# Substitutions in a nanobody against tRNA 2-thiouridine synthesizing protein A

The target was tRNA 2-thiouridine synthesizing protein A from Gammaproteobacteria: MDSSQLKIVTIDAIGQPCPMPLLMLKRALKANSITETKFHLISSDENSEVDILRYCQLHHLQCRFQMISDHEFHYEIAQNMQD

The starting nanobody, numbered sequentially along its chain, was: EVQLVESGGGLVQPGGSLRLSCVGSGRILSNANFGWYRQAPGQEPEFLARILNDGNIRYADSVKGRFTISRDLAKSTVYLQMDYLKPEDTAVYYCNALILTEFEIAWGQGTQVTVSS

The two are predicted to dock like this:
Amino acid sequence: MDSSQLKIVTIDAIGQPCPMPLLMLKRALKANSITETKFHLISSDENSEVDILRYCQLHHLQCRFQMISDHEFHYEIAQNMQD
Amino acid sequence: EVQLVESGGGLVQPGGSLRLSCVGSGRILSNANFGWYRQAPGQEPEFLARILNDGNIRYADSVKGRFTISRDLAKSTVYLQMDYLKPEDTAVYYCNALILTEFEIAWGQGTQVTVSS
């Protein structure tokens, strides 16, 4: 299935301090098939970046990151296409 | 590519109202998250409102109750209704779209809002 057909689940964790953004991501990952879903996580907690990127690395997930401002962080989490 | 154009800014008296529009072109905007931000001179950008692709909305506390975000997908347009404007609302207002399928951000060029008597 090409990536343009994947379900996209947005996780809005704005206003949630660490560790809530990661916990919300983990809940979404359990509830959805990683082969059919891309996840878009939004957080406002600058300290969550390290946790989210490390979690993705340890669990072999592709993770892209963009900073909109000092208070708005966006992550795309998806199945690693190299496996 | 997505191009965003803001309009509707201008000079308004305190207590007045303005409606900003953000018109998108290019891609299908139903798979995007939209946001409104503002930046006053010498200040960091401030988040104002976001509408997600599923329709969920969030406002910054500073504007909750005065500003309303909405969208018209048929017109590829996102709106920011601003009521009870105050001098401290003076800023350049920007919209953006995060295109979820490509994980790409598009920004508008901004529209000036000035609240002054």

All structures and binding effects here are model predictions, and experiments might show something different.

Step 1. The binder's leucine 52, in CDR2, was changed to glycine. It had rested against the target's Thr10. By the model's reckoning, the variant bound about as well as the running best, the starting design, which was kept. Gly52 made no lasting contact with the target, suggesting that the leucine's contact had contributed little.

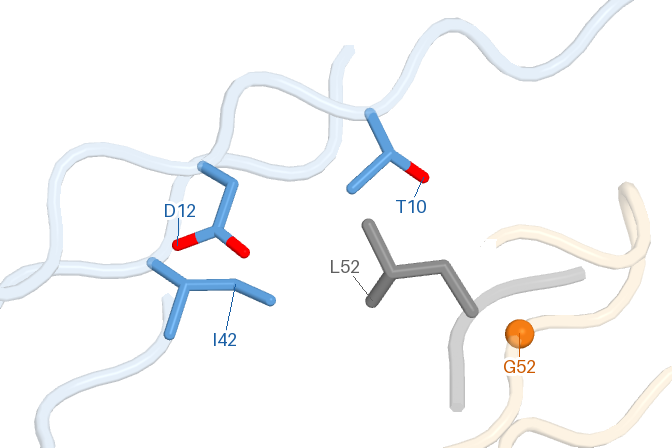
Leucine 52 to glycine near Thr10, Asp12 and Ile42, with the old side chain in gray, the new one in orange and target residues in blue. Throughout, dashed lines are the polar contacts of just the one model drawn; the text follows the consensus of the predictions, so the two can differ.

Step 2. In CDR3, threonine 101 was changed to isoleucine. Its backbone had formed a hydrogen bond with the target's Lys38. After the substitution, predicted affinity was roughly level with the running best, and threonine stayed. Ile101 kept the bond and also reached the target's Ser4. The useful contact here probably came from the main chain, which both residues supplied.

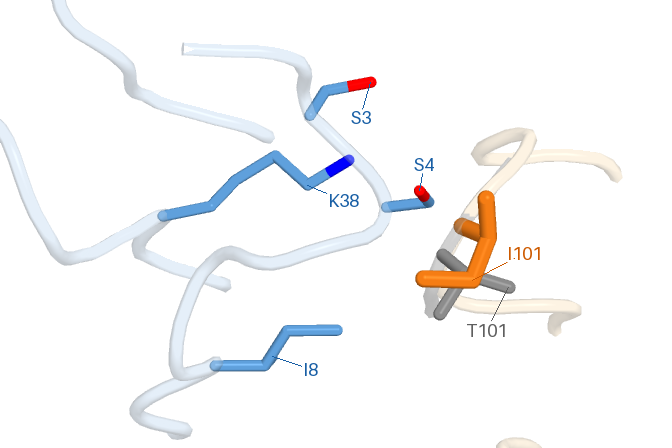
Threonine 101 to isoleucine, with the target's Ser3, Ser4, Ile8 and Lys38.

Step 3. Asparagine 33 in CDR1, hydrogen-bonded to the target's His40, was changed to lysine. Computed affinity was lower than for the running best, and the variant was dropped. The model could not place it reliably on the target. A long, charged side chain may have been hard to accommodate beside the target's His40 and Ile42.

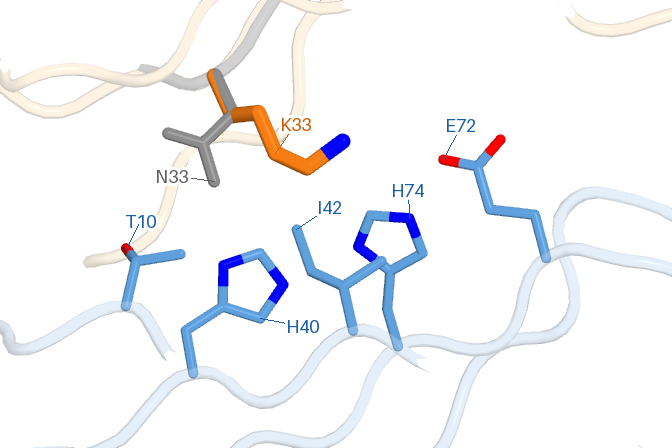
Asparagine 33 to lysine, laid onto the earlier design's pose, with the target's Thr10, His40, Ile42, Glu72 and His74.

Step 4. Asparagine 53 in CDR2 was changed to glutamate, and isoleucine 105 in CDR3 to methionine. The asparagine had hydrogen-bonded to the target's Thr10, while the isoleucine had lain against its Gln66 and Ile68. With both substitutions present, modelled binding appeared diminished, and neither was kept. No dependable arrangement of the complex emerged. A negative charge near the target's Asp12 or a longer, more flexible side chain at 105 could have been responsible, but the two effects could not be separated.

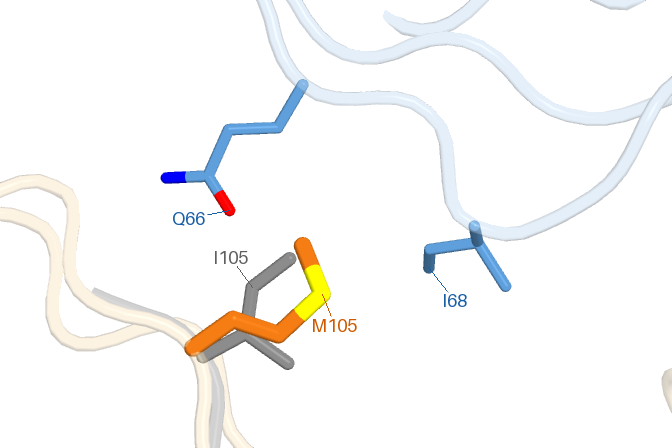
Isoleucine 105 to methionine, with the target's Gln66 and Ile68.

Step 5. Isoleucine 105, in contact with the target's Gln66 and Ile68, was changed to proline. The substitution was predicted to compromise affinity and was discarded. The binder's position on the target became uncertain. Proline restricts the backbone and lacks an amide hydrogen, so it may have distorted the part of CDR3 that lay along these strand residues.

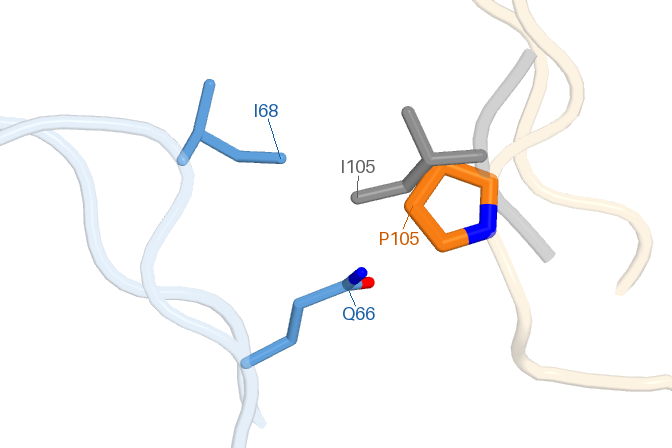
Isoleucine 105 to proline, with the target's Gln66 and Ile68.

Step 6. Leucine 100 in CDR3, which had nestled against the target's Ile8 and His40, was changed to arginine. The bottom line was poorer predicted binding, so leucine remained. The model found no convincing way to seat the variant. An aliphatic side chain and a histidine ring probably suited a compact hydrophobic partner better than a long, charged one.

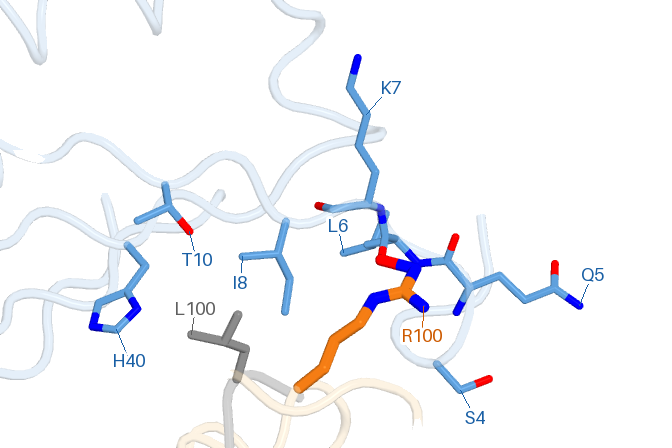
Leucine 100 to arginine, with the target's Ser4, Gln5, Leu6, Lys7, Ile8, Thr10 and His40.

Step 7. The binder's leucine 52, which touched the target's Thr10, was changed to alanine. The model rated the variant about as good a binder as the running best, which stood. Like glycine, alanine had no persistent target contact, reinforcing the inference that the leucine side chain was dispensable.

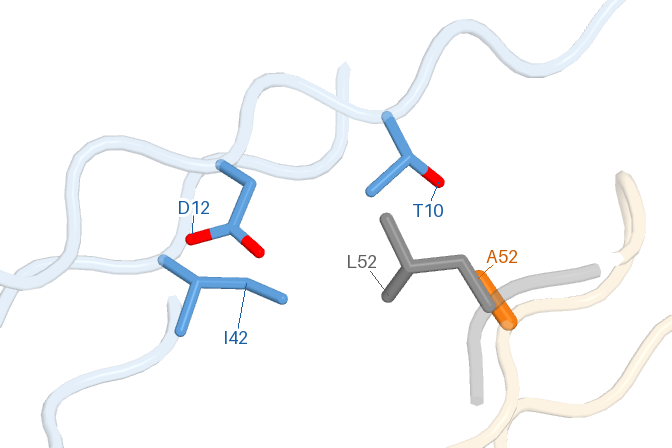
Leucine 52 to alanine, with the target's Thr10, Asp12 and Ile42.

Step 8. Arginine 58 in CDR2 was changed to leucine. It had formed a salt bridge with the target's Asp12 and touched its Ile14. After the substitution, the binder showed a predicted gain in affinity and became the running best. Leu58 lay against both target residues, and the binder's Arg50 now also met Asp12. The binder's Asn33 lost its bond to the target's His40, and its Leu98 lost contact with His74. Exposed salt bridges often contribute little because water competes for both charges, so a nonpolar partner for Ile14 may have been worth more.

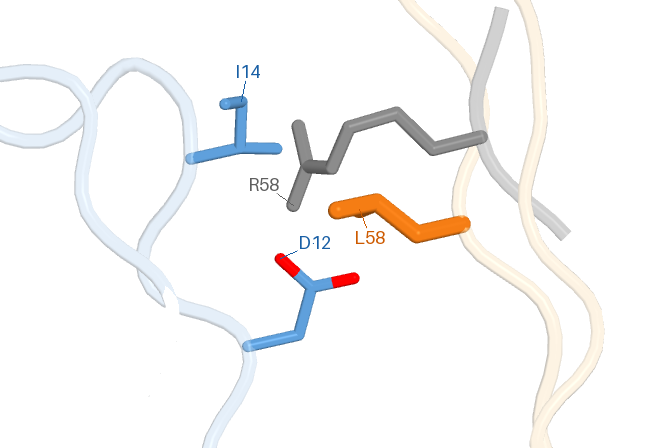
Arginine 58 to leucine, with the target's Asp12 and Ile14.

Step 9. Asparagine 33 in CDR1, by now hydrogen-bonded to the target's Thr10, was changed to isoleucine. Computed affinity was higher than for the running best, and the substitution was carried forward. Ile33 only grazed the target's Thr10, His40 and Ile42, but contacts shifted around it. The binder's Tyr37 gained contact with the target's Ile68, Leu98 regained His74, and the Leu100 backbone bonded to Lys38. Meanwhile, the binder's Phe47 left the target's Ile14, and Arg50 and Leu58 no longer lay against Asp12. A compact nonpolar residue may have let the binder settle against the strands in a way lysine had not.

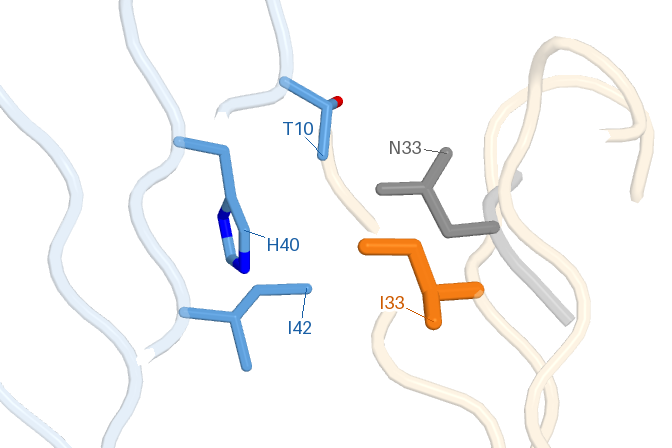
Asparagine 33 to isoleucine, with the target's Thr10, His40 and Ile42.

Step 10. In CDR3, leucine 100 was changed to tyrosine and phenylalanine 103 to leucine. Leu100 had touched the target's Ile8 and His40, with a backbone bond to Lys38. Phe103 had been surrounded by the target's His40, Arg64, Phe65, Gln66, His74, Tyr75 and Glu76, with a backbone bond to Gln66. With this pair present, predicted binding appeared greatly diminished, and both were rejected. No trustworthy complex was obtained. Crowding at 100, loss of the ring at 103, or both could explain the result.

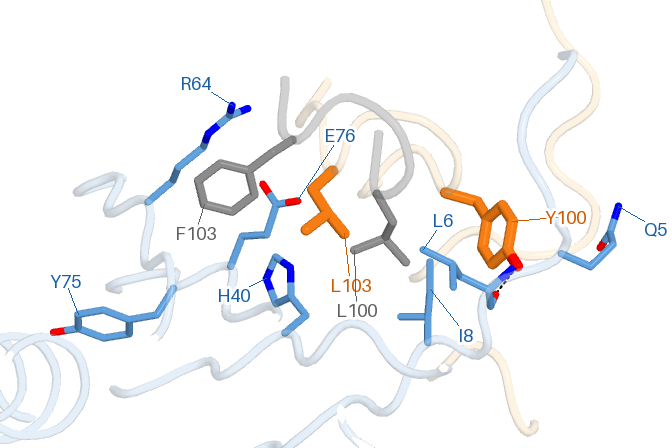
Leucine 100 to tyrosine and phenylalanine 103 to leucine, with the target's Gln5, Leu6, Ile8, His40, Arg64, Tyr75 and Glu76.

Step 11. Isoleucine 105, lying against the target's Gln66 and Ile68, was changed to valine. The substitution boosted predicted affinity and joined the running best. Val105 touched only Ile68, so added contact did not explain the gain. Valine retains isoleucine's branching and, unlike proline, its preference for an extended backbone, and its smaller size may have fitted more easily.

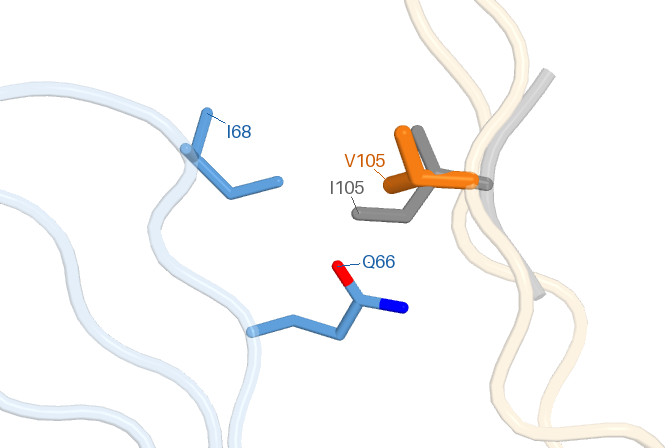
Isoleucine 105 to valine, with the target's Gln66 and Ile68.

Step 12. The binder's leucine 52, still against the target's Thr10, was changed to phenylalanine. The net result was poorer modelled binding, and leucine was retained. The ring met the target's Asp12 and Ile42 instead of Thr10. Since glycine and alanine had been tolerated earlier, the likely problem was excess bulk, or a nonpolar ring pressed against a carboxylate.

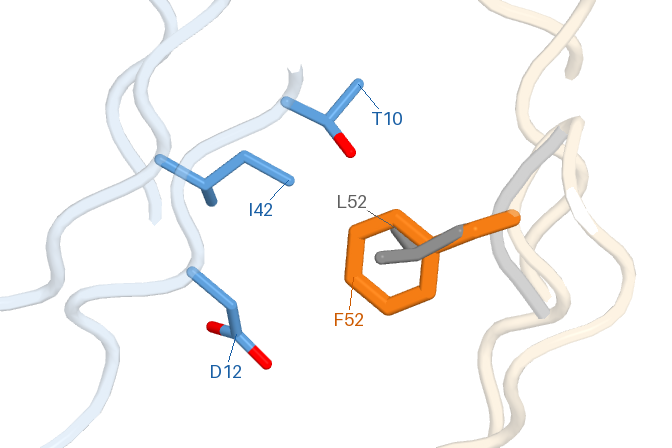
Leucine 52 to phenylalanine, with the target's Thr10, Asp12 and Ile42.

Step 13. Asparagine 56 in CDR2, which had no regular contact with the target, was changed to lysine. By the model's estimate, the variant roughly matched the running best, and it was not adopted. Lys56 also stayed clear of the target, although the binder's Val105 picked up the target's Gln66. The added charge presumably remained in solvent, where it mattered little.

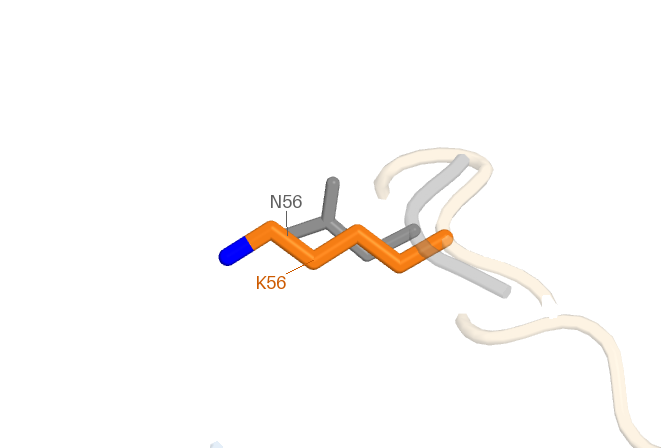
Asparagine 56 to lysine, with no target residue close enough to be drawn.

Step 14. Leucine 98 in CDR3, which had leaned on the target's His40 and His74, was changed to glycine. The binder then showed a predicted loss in affinity, and the running best was unchanged. Gly98 held neither histidine. The binder's Tyr37 also lost the target's Ile68, and Phe103 lost its backbone bond to Gln66. New links from the binder's Arg50 to the target's Asp12 (a salt bridge) and from Asn53 to the Ile8 backbone (a hydrogen bond) apparently did not compensate. Removing the side chain probably left a gap and loosened CDR3.

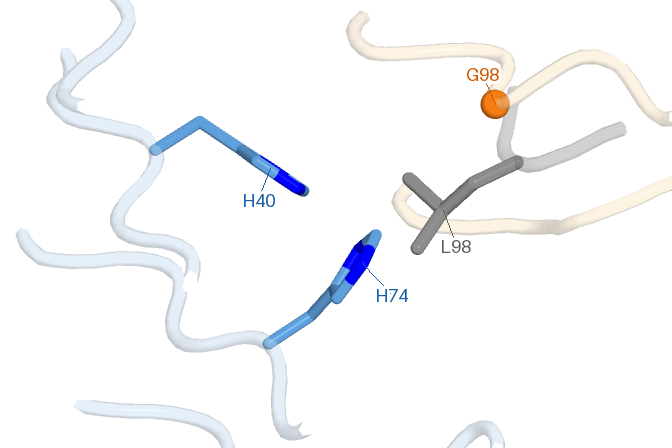
Leucine 98 to glycine, with the target's His40 and His74.

Step 15. Isoleucine 33 in CDR1 was changed to arginine, and phenylalanine 103 in CDR3 to asparagine. Ile33 had brushed the target's Thr10, His40 and Ile42, while Phe103 had occupied the site formed by its His40, Arg64 to Gln66 and His74 to Glu76. Computed affinity was far lower than for the running best, and the pair was dropped. How the variant would sit was unresolved. Arginine echoed the long positive side chain of step 3, and asparagine removed a broad aromatic surface, so either could have contributed.

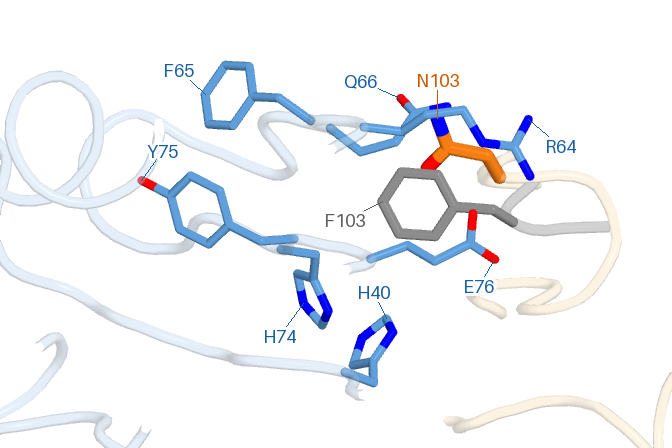
Phenylalanine 103 to asparagine, laid onto the earlier design's pose, with the target's His40, Arg64, Phe65, Gln66, His74, Tyr75 and Glu76.

Step 16. Phenylalanine 103, in that same site and backbone-bonded to the target's Gln66, was changed to tyrosine. With tyrosine present, modelled binding appeared sharply diminished, so phenylalanine stayed. The model could not settle on a binding mode. Only a hydroxyl had been added, which suggested a close-fitting site with no room or hydrogen-bond partner for it. Such selectivity would also fit the results in steps 10 and 15.

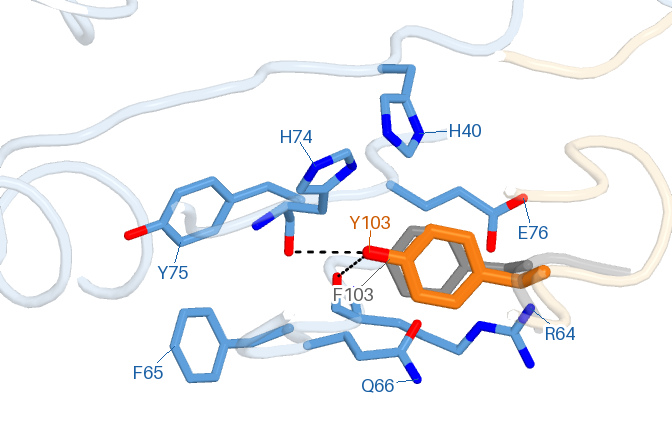
Phenylalanine 103 to tyrosine, with the target's His40, Arg64, Phe65, Gln66, His74, Tyr75 and Glu76.

Step 17. The binder's leucine 98, against the target's His40 and His74, was changed to asparagine. The substitution largely spared predicted affinity but was not carried forward. Asn98 touched His74 and hydrogen-bonded to it. The binder's Val105 gained contact with the target's Gln66, while Phe103 lost its backbone bond there. Unlike glycine, asparagine still occupied the space, and its polar bond may have offset the lost hydrophobic contact.

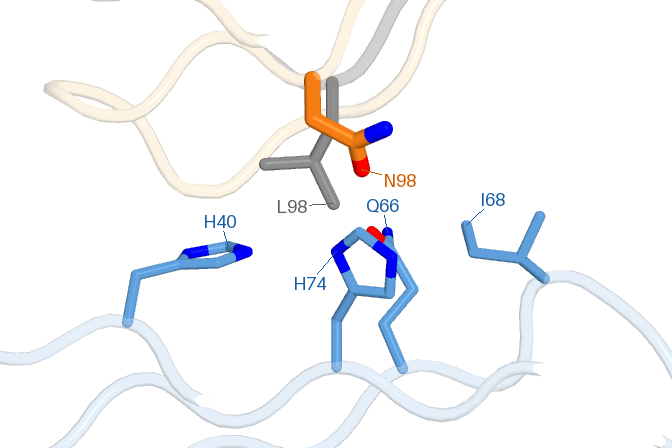
Leucine 98 to asparagine, with the target's His40, Gln66, Ile68 and His74.

Step 18. Asparagine 53 in CDR2, by then only lightly touching the target's Thr10, was changed to serine. The upshot was much poorer predicted binding, and asparagine was kept. Ser53 had no stable target contact, the binder's Leu58 lost the target's Ile14, and Phe103 lost His40. So faint an original contact did not explain so large an effect, though the asparagine may have helped shape CDR2.

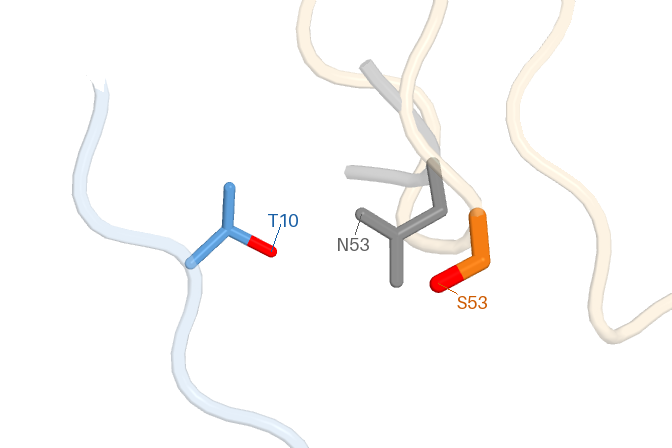
Asparagine 53 to serine, with the target's Thr10.

Step 19. Leucine 58 in CDR2 was changed to asparagine, and leucine 98 in CDR3 to phenylalanine. The former had touched the target's Ile14, the latter its His40 and His74. By the model's reckoning, the variant was a stronger binder than the running best and replaced it. Phe98 kept both histidines and extended to the target's Gln66 and Ile68, while Asn58 only skimmed Asp12 and Ile14. The binder's Leu52 moved from the target's Thr10 to Asp12, Asn56 hydrogen-bonded to Asp12, and Glu44 was no longer close to the like-charged target residue Asp70. Fuller packing at 98 was a plausible cause, but neither substitution was tested alone.

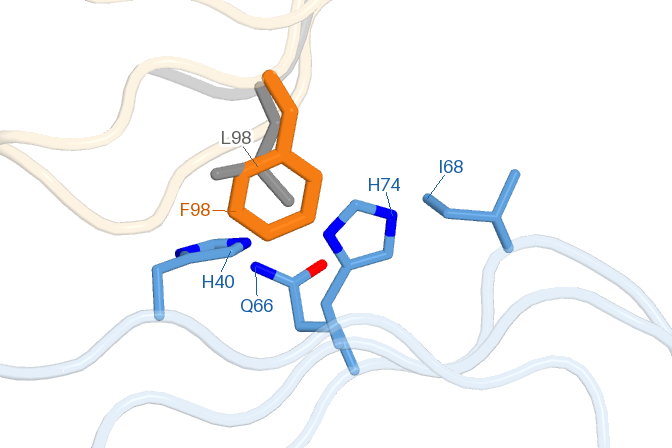
Leucine 98 to phenylalanine, with the target's His40, Gln66, Ile68 and His74.

The best design overall came from step 19 and was predicted to bind far better than the start, with a confidently modelled interface. It carried asparagine 33 to isoleucine, arginine 58 to asparagine, leucine 98 to phenylalanine and isoleucine 105 to valine: EVQLVESGGGLVQPGGSLRLSCVGSGRILSNAIFGWYRQAPGQEPEFLARILNDGNINYADSVKGRFTISRDLAKSTVYLQMDYLKPEDTAVYYCNAFILTEFEVAWGQGTQVTVSS

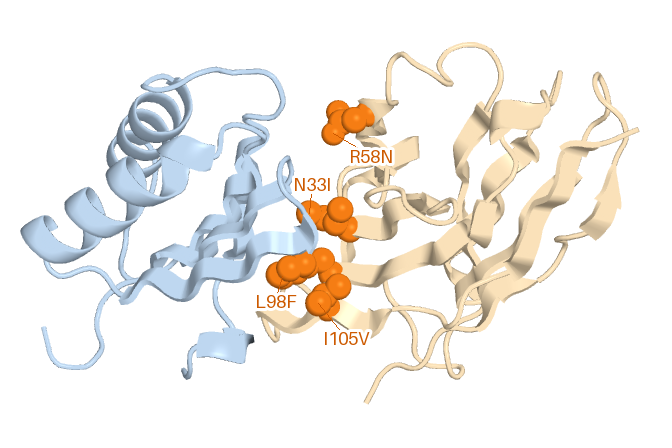
The whole final complex, with the target in pale blue, the binder in pale orange and side chains that differ from the start as orange spheres.

The predictions favored a binder that covered the target's strands with closely fitted, mostly nonpolar CDR3 side chains. Phe103 belonged in the site around the target's Arg64 to Gln66 and His74 to Glu76, and Leu100 against Ile8 and His40. Position 98 needed a side chain that reached the target's His74: leucine and asparagine were comparable, and phenylalanine featured in the best design. The target's Ile68 was covered by the binder's Val105, Phe98 and framework residues Tyr37 and Trp107.

Polar contacts completed the modelled interface. The binder's Arg50 and Tyr37 engaged the target's Glu72, Asn53 bonded to Thr10, and Asn56 to Asp12, while the backbones of Thr101 and Glu102 held Lys38 and Arg64. The predictions favored keeping Asn53 and using isoleucine at 33, and did not require a salt bridge from 58.

The substitutions to avoid, on the same computed evidence, were lysine at 33, arginine at 100, phenylalanine at 52, glycine at 98, proline at 105 and, above all, serine at 53 and tyrosine at 103.